The starting design was a 77-residue minibinder modelled against an acyl carrier protein from Actinomycetes.

Target sequence: MHEERVQKIKEIVCDVLEIEEDEVTETSLFKEDHSADSLRSIEILANLEKEFHVTIDQSELPRMVHLKGVYEVVAESAGW

Starting binder: SAEELIKIIKRLIERLVYLNEGLRRDARRLKRALREGEISREEFRRERRESRRFYRRQRRKVYAEIAAVIAALAAAQ

Folding the sequences together gives this model.
């Protein structure tokens, strides 16, 4: 796993959710634990597409519910 | 039309992405300045808070616009 990629994804997610990095874990749930709504989830997706130059189908949103899932989706889309 | 409203939402989401990139650019500039000794740890924390506050205000305005467009789209259904 690439630590710089993980850190950048975490920074993006935390900026969108307006939380500190020490408030989130790999498996803390954006919706239930950090008050994310559907708009925040779409915003996260859009930020990641631009940052990593990938296309992420919105059908992936159910997997993008915590940092671990987001990393897996981005890694698959980017071919890591 | 619904098509026009969806296009507006897409542009507003792009604006959110742009604001988030600006926030991250500020963060990188401040981290570099701290690492190179150009600012103190206290100055870094202050500037970081001010940057977050500025971008939060801008993002709140965009969220309000998106909410209004979503409401209009729902009413057109």
């Amino acid at each position: 796993m690439h630590e710089e990629r993980v850190q950048k994804i975490k920074e993006i997610v935390c900026d969108v959710l307006e939380i500190e990095e020490d408030e989130v874990t790999e498996t803390s749930l954006f919706k239930e634990d950090h008050s994310a709504d559907s708009l925040r989830s779409i915003e996260i997706l859009a930020n990641l597409e631009k940052e990593f130059h990938v296309t992420i189908d919105q059908s992936e949103l159910p997997r993008m519910v915590h940092l671990k899932g987001v990393y897996e989706v981005v890694a698959e889309s980017a071919g890591w | 039309s619904a098509e026009e409203l969806i296009k507006i939402i897409k542009r507003l989401i792009e604006r959110l992405v742009y604001l988030n990139e600006g926030l991250r650019r500020d963060a990188r500039r401040l981290k570099r300045a701290l690492r190179e000794g150009e600012i103190s740890r206290e100055e870094f924390r202050r500037e970081r808070r001010e940057s977050r506050r500025f971008y939060r205000r801008q993002r709140r305005k965009v969220y309000a616009e998106i909410a209004a467009v979503i409401a209009a789209l729902a009413a057109a259904q």

Two binder helices lay across a largely acidic surface. The first met target residues including E43, N47, K50 and E51. The second presented arginines to the target's E18 and E20 loop, and larger hydrophobic groups to its L39. All structures and binding changes described here were computed, not measured.

## Candidate 1: L16->M

Binder L16, in the first helix, rested against target E43. With methionine there, predicted affinity was lower. M16 kept the contact, so its greater flexibility may have been the cost. The starting design remained the current lead.

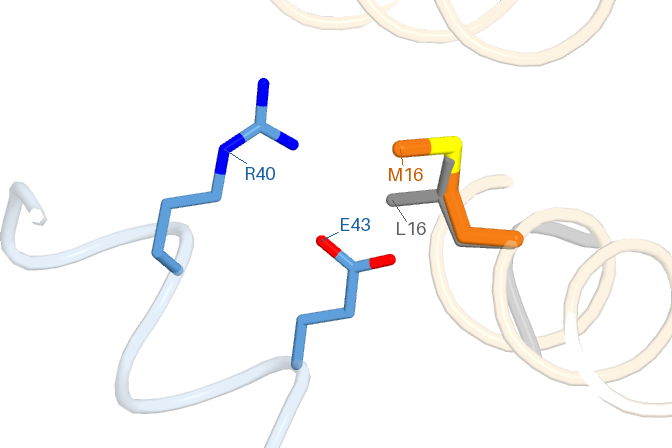
L16->M beside target R40 and E43, with the old side chain gray, the new one orange and target residues blue. The close-ups each come from a single predicted structure, whose polar contacts are dashed; the text counts only contacts that most of the models share.

## Candidate 2: L16->H, N20->T

Both binder residues touched target E43, L16 by packing and N20 by a hydrogen bond, and N20 also lay against target N47. Predicted affinity decreased sharply, and the pair was dropped. No reliable binding arrangement emerged, leaving each mutation's share unclear.

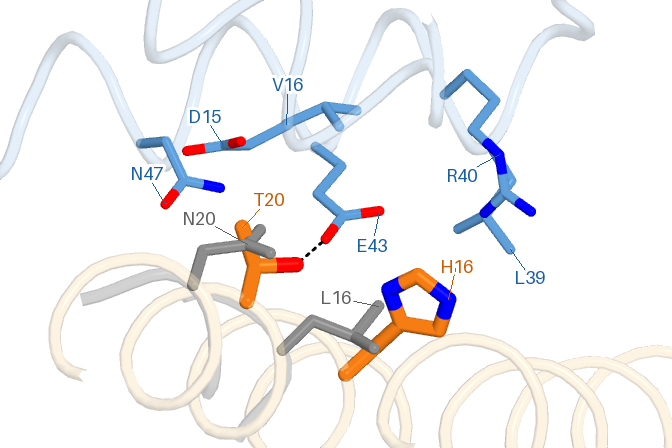
L16->H and N20->T near target E43 and N47.

## Candidate 3: A33->E

Binder A33, further along the first helix, had no stable target contact. Predicted affinity was essentially unchanged. Glutamate found no partner either, probably lying too far from the interface, and was not kept.

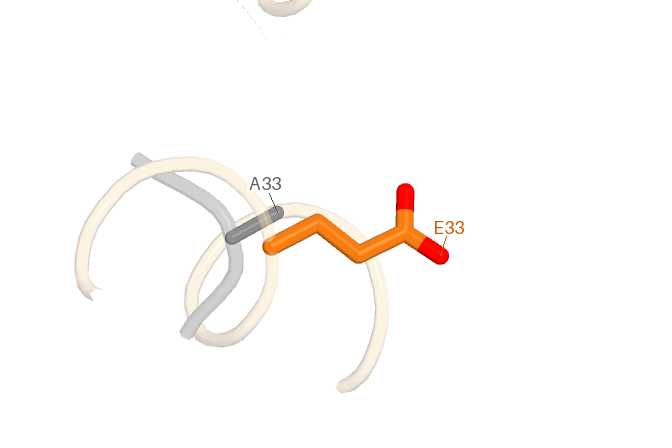
A33->E, with no target residue close enough to draw.

## Candidate 4: N20->D, E21->K, R52->K, R59->K

Binder N20 hydrogen-bonded to target E43, while E21 and R52 formed salt bridges with target K50 and E20, respectively. Binder R59 bridged target E18 and E43 and bonded to the V16 backbone. Predicted affinity was far lower, and the current lead stood. The complex could not be placed with confidence. Lysine facing target K50 may have been repelled, but no single cause was isolated.

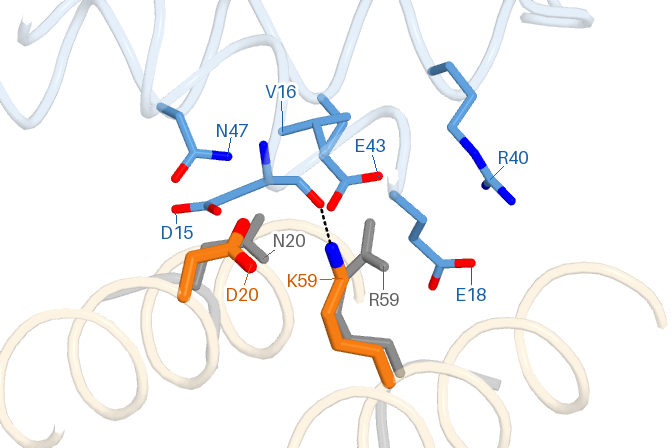
N20->D and R59->K near target V16, E18, E43 and N47.

## Candidate 5: E21->D, L23->K, R24->M, Y63->Q

Binder E21 paired with target K50, L23 touched target D15, and R24 lay on target I12 while bridging to E51. Binder Y63 covered target L39, R40 and E43, hydrogen-bonding to the latter two. A large decrease in predicted affinity ruled out this set. D21 and K23 kept their partners, but M24 lost the salt bridge, Q63 only grazed the target, and binder N20 switched its hydrogen bond to target N47. Losing the charge at position 24 plausibly contributed.

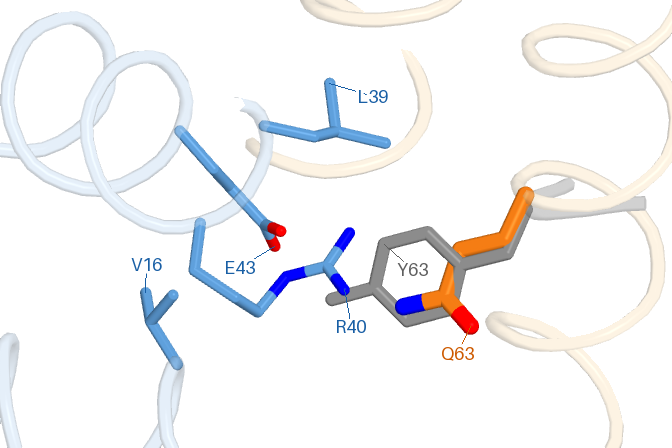
Y63->Q beside target L39, R40 and E43.

## Candidate 6: V17->N, R59->K

Binder V17 nestled against target A46, N47 and K50, and R59 held target V16, E18 and E43. Predicted affinity decreased steeply, so neither mutation was retained. The modelled placement was uncertain, although polar asparagine would plausibly suit valine's packing site poorly.

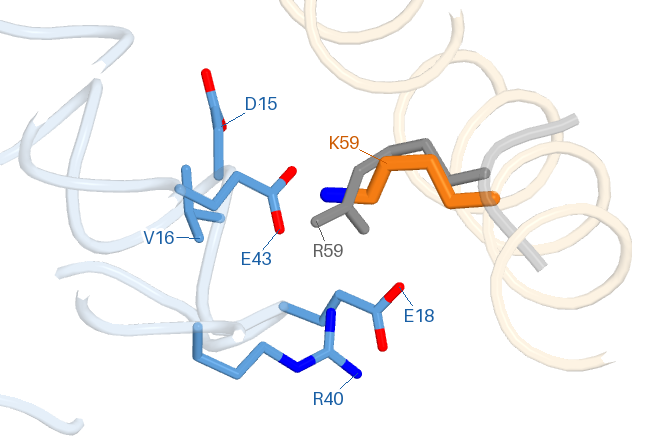
R59->K near target V16, E18 and E43.

## Candidate 7: R52->N

In the second helix, binder R52 formed a salt bridge with target E20. Replacing it left predicted affinity about the same, and the current lead stayed. N52 made no lasting contact, suggesting that the bridge was worth little, as is common for ion pairs exposed to water.

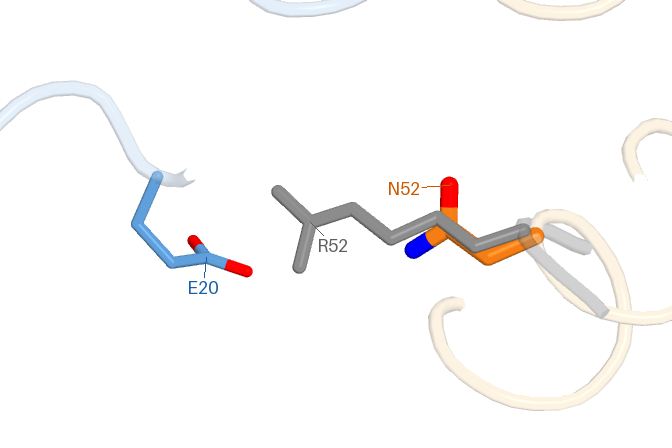
R52->N beside target E20.

## Candidate 8: R56->Y

Binder R56 both packed against and paired with E18 in the target loop. Predicted affinity was higher with tyrosine, and this candidate became the current lead. Y56 preserved the packing without the salt bridge. A rigid ring may have packed at less cost, though the contacts alone did not explain the gain.

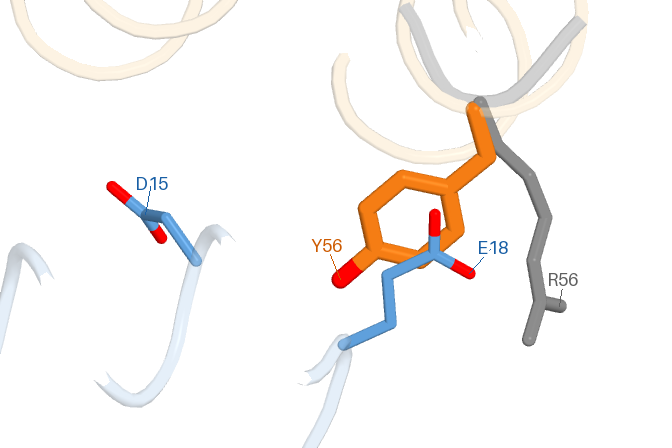
R56->Y beside target D15 and E18.

## Candidate 9: V17->A, R59->I

Binder V17 sat against target A46, N47 and K50, while R59 reached target V16, E18 and E43. Predicted affinity was much lower than for the current lead, and both mutations were discarded. No dependable pose was found. Alanine offered less packing surface and isoleucine could form no salt bridges, so either may have mattered.

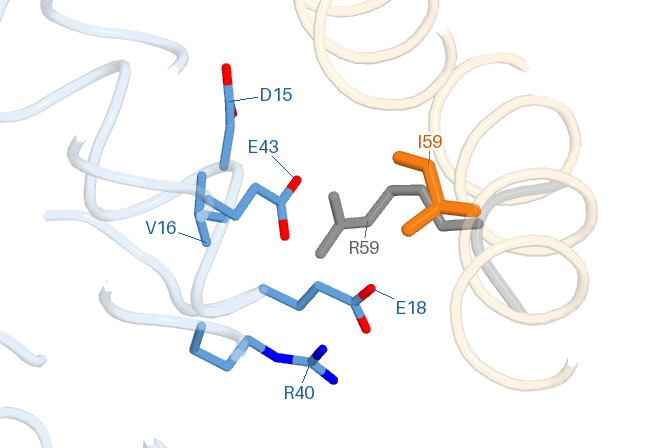
R59->I, overlaid on the earlier design's pose, near target V16, E18 and E43.

## Candidate 10: R59->K, Y63->F

Binder R59 hydrogen-bonded to the target's V16 backbone, and Y63 to its R40 and E43. These conservative mutations decreased predicted affinity and were not kept. K59 still paired with target E18 and E43, and F63 still touched target L39 and R40. The hydrogen bonds disappeared, however, as did the bridge from binder R24 to target E51, and any of these losses could have contributed.

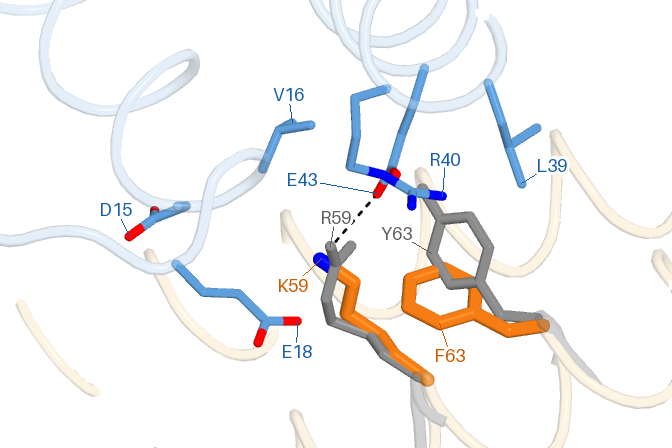
R59->K and Y63->F near target V16, E18, L39, R40 and E43.

## Candidate 11: L16->Y, V17->T, R52->N, I66->Y

Binder L16 touched target E43, V17 the target patch around A46, R52 target E20, and I66 target L39. Predicted affinity decreased greatly, leaving the current lead in place. The new contacts could not be reliably assigned. Since R52->N alone had been neutral, the added bulk or polarity at the three aliphatic positions was the likelier cause.

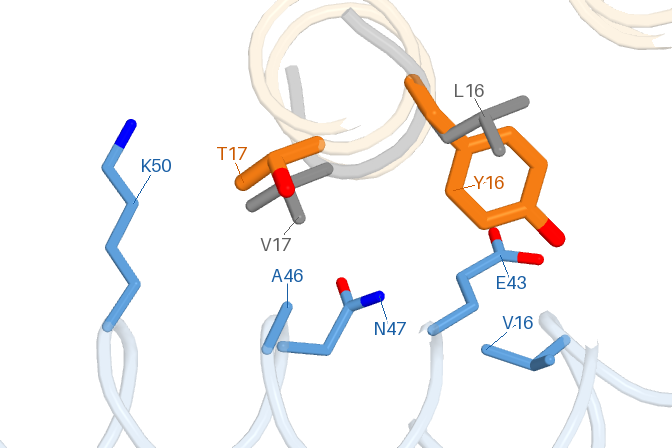
L16->Y and V17->T, overlaid on the earlier design's pose, near target E43, A46, N47 and K50.

## Candidate 12: N20->D, Y56->R

Binder N20 hydrogen-bonded to target E43, and Y56 leaned on target E18. Predicted affinity increased, making this the current lead. The restored R56 packed against E18. D20 touched and hydrogen-bonded to target N47, which also gained a bond from binder R24. Because this candidate differed from the start only by N20->D, aspartate accounted for the gain over that design. The network around N47 apparently outweighed the like charge of nearby target E43.

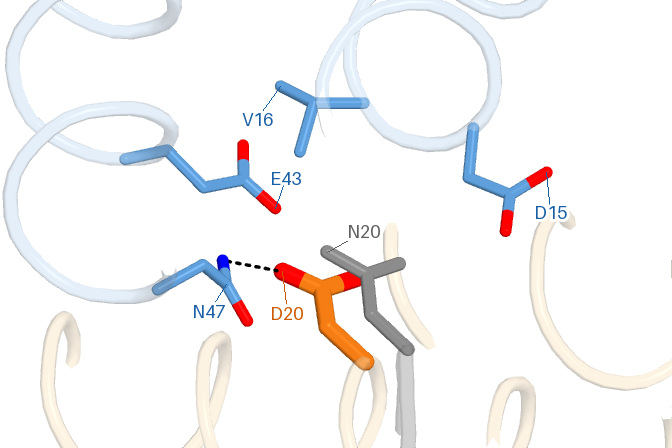
N20->D beside target E43 and N47.

## Candidate 13: L16->H

Binder L16, still against target E43, was now changed to histidine on its own. Predicted affinity was far lower, and leucine stayed. There was no trustworthy pose to inspect, but the result, taken with methionine's, suggested a preference for a branched, nonpolar side chain.

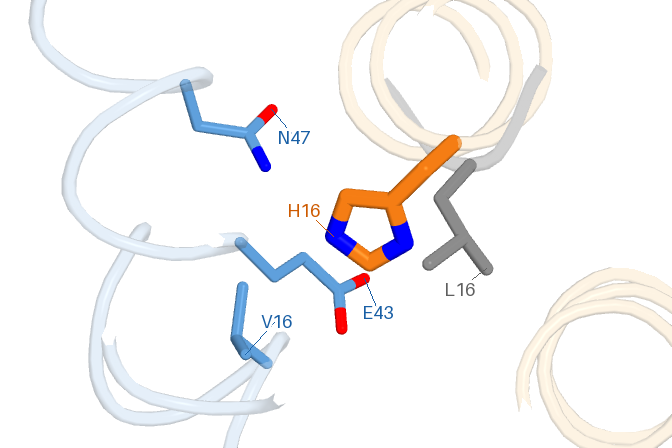
L16->H, overlaid on the earlier design's pose, near target V16, E43 and N47.

## Candidate 14: Y63->R

Binder Y63 lay across target L39, R40 and E43 and hydrogen-bonded to E43. Predicted affinity hardly moved, and the current lead was retained. R63 bridged target E18 and E43, touched L39 and R40, and took over the V16 backbone bond as binder R59 shifted to the backbone of target D15. Repulsion from target R40 and lost packing between binder V17 and target K50 may have offset the gains.

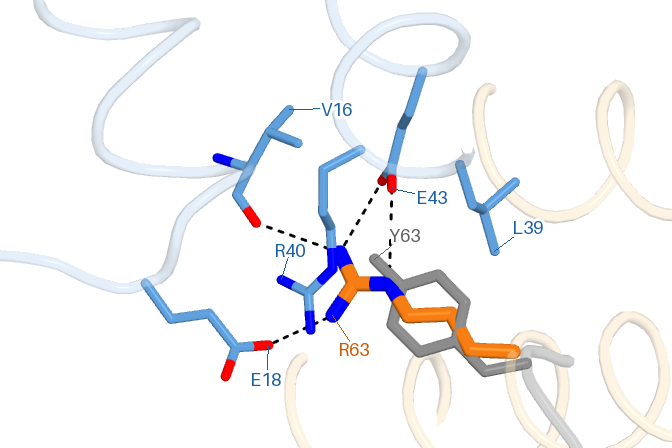
Y63->R among target V16, E18, L39, R40 and E43.

## Candidate 15: R24->W

Binder R24 rested on target I12, bonded to N47 and paired with E51. Tryptophan gave lower predicted affinity and was set aside. It spread over target I12, D15 and N47 and hydrogen-bonded to D15, but this apparently could not replace arginine's links to N47 and E51. Binder R28 also came near the like-charged target K8.

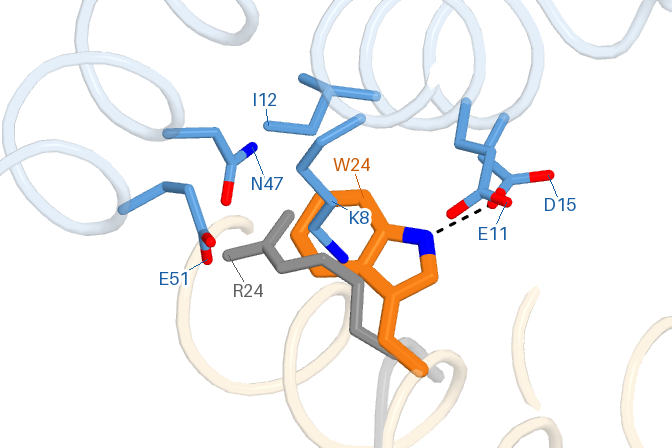
R24->W among target I12, D15, N47 and E51.

## Candidate 16: Y63->E

Glutamate replaced binder Y63 where it met target L39, R40 and E43. Predicted affinity stayed roughly level, so the current lead was unchanged. E63 paired with target R40 but approached the like-charged E18. With both charges nearby on the target, this position seemed to trade attraction against repulsion whichever sign it carried.

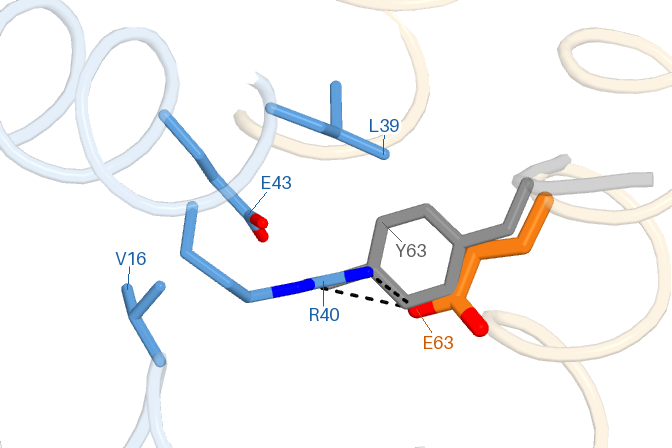
Y63->E beside target L39, R40 and E43.

## Candidate 17: R11->A, L19->K, Y63->R, A67->Y

Binder R11, L19 and A67 had no persistent target contacts, whereas Y63 covered target L39, R40 and E43. Predicted affinity was higher, and all four mutations were kept. A11 and K19 found no stable partners, and R63 repeated its contacts from candidate 14. Y67 reached from the second helix to pack against target L39 and hydrogen-bond to D37. As Y63->R alone had been neutral, this extension was the likeliest source of the gain, though it was never tested separately.

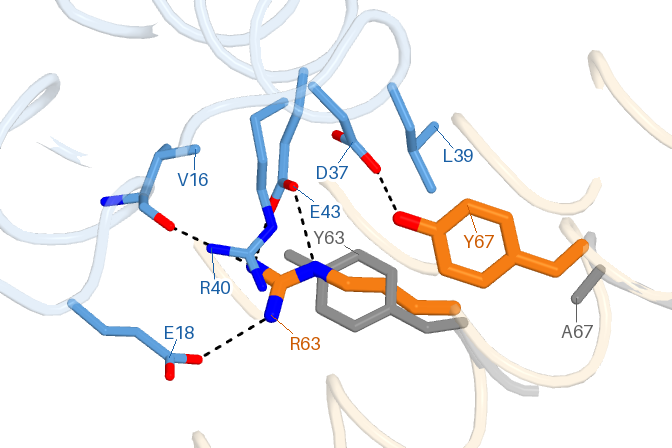
Y63->R and A67->Y near target E18, D37, L39, R40 and E43.

## What the predictions favored

Candidate 17 was the best design overall, with far higher predicted affinity than the start. It carried R11->A, L19->K, N20->D, Y63->R and A67->Y.

Final binder: SAEELIKIIKALIERLVYKDEGLRRDARRLKRALREGEISREEFRRERRESRRFYRRQRRKVRAEIYAVIAALAAAQ

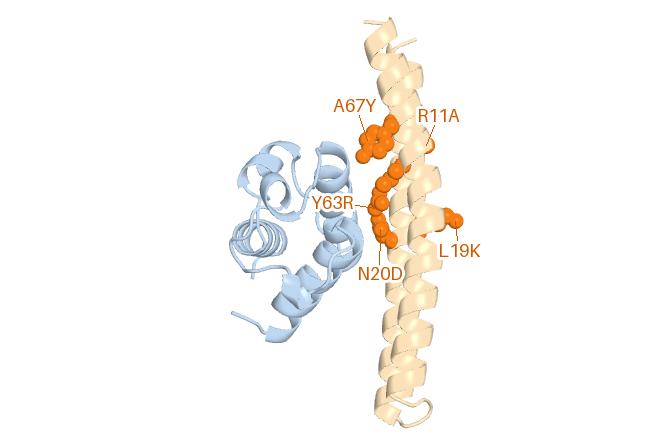
The final complex, with the target pale blue, the binder pale orange and side chains changed from the start as orange spheres.

On the binder's first helix, the predictions favored leucine at 16 against target E43, aspartate at 20 bonding to target N47, and arginine at 24 linking target N47 and E51. Valine at 17 and, on the second helix, arginine at 59 also appeared important: predicted affinity decreased whenever either was replaced, although neither was changed alone. Tyrosine at 67, reaching target D37 and L39, probably helped.

Other binder positions were more permissive. Position 52 did not need its salt bridge, 56 accepted arginine or tyrosine, and 63 accepted tyrosine, arginine or glutamate. The predictions argued against making the aliphatic pair at 16 and 17 more polar, and against giving up the arginines at 24 and 59, even for a side chain with broader packing.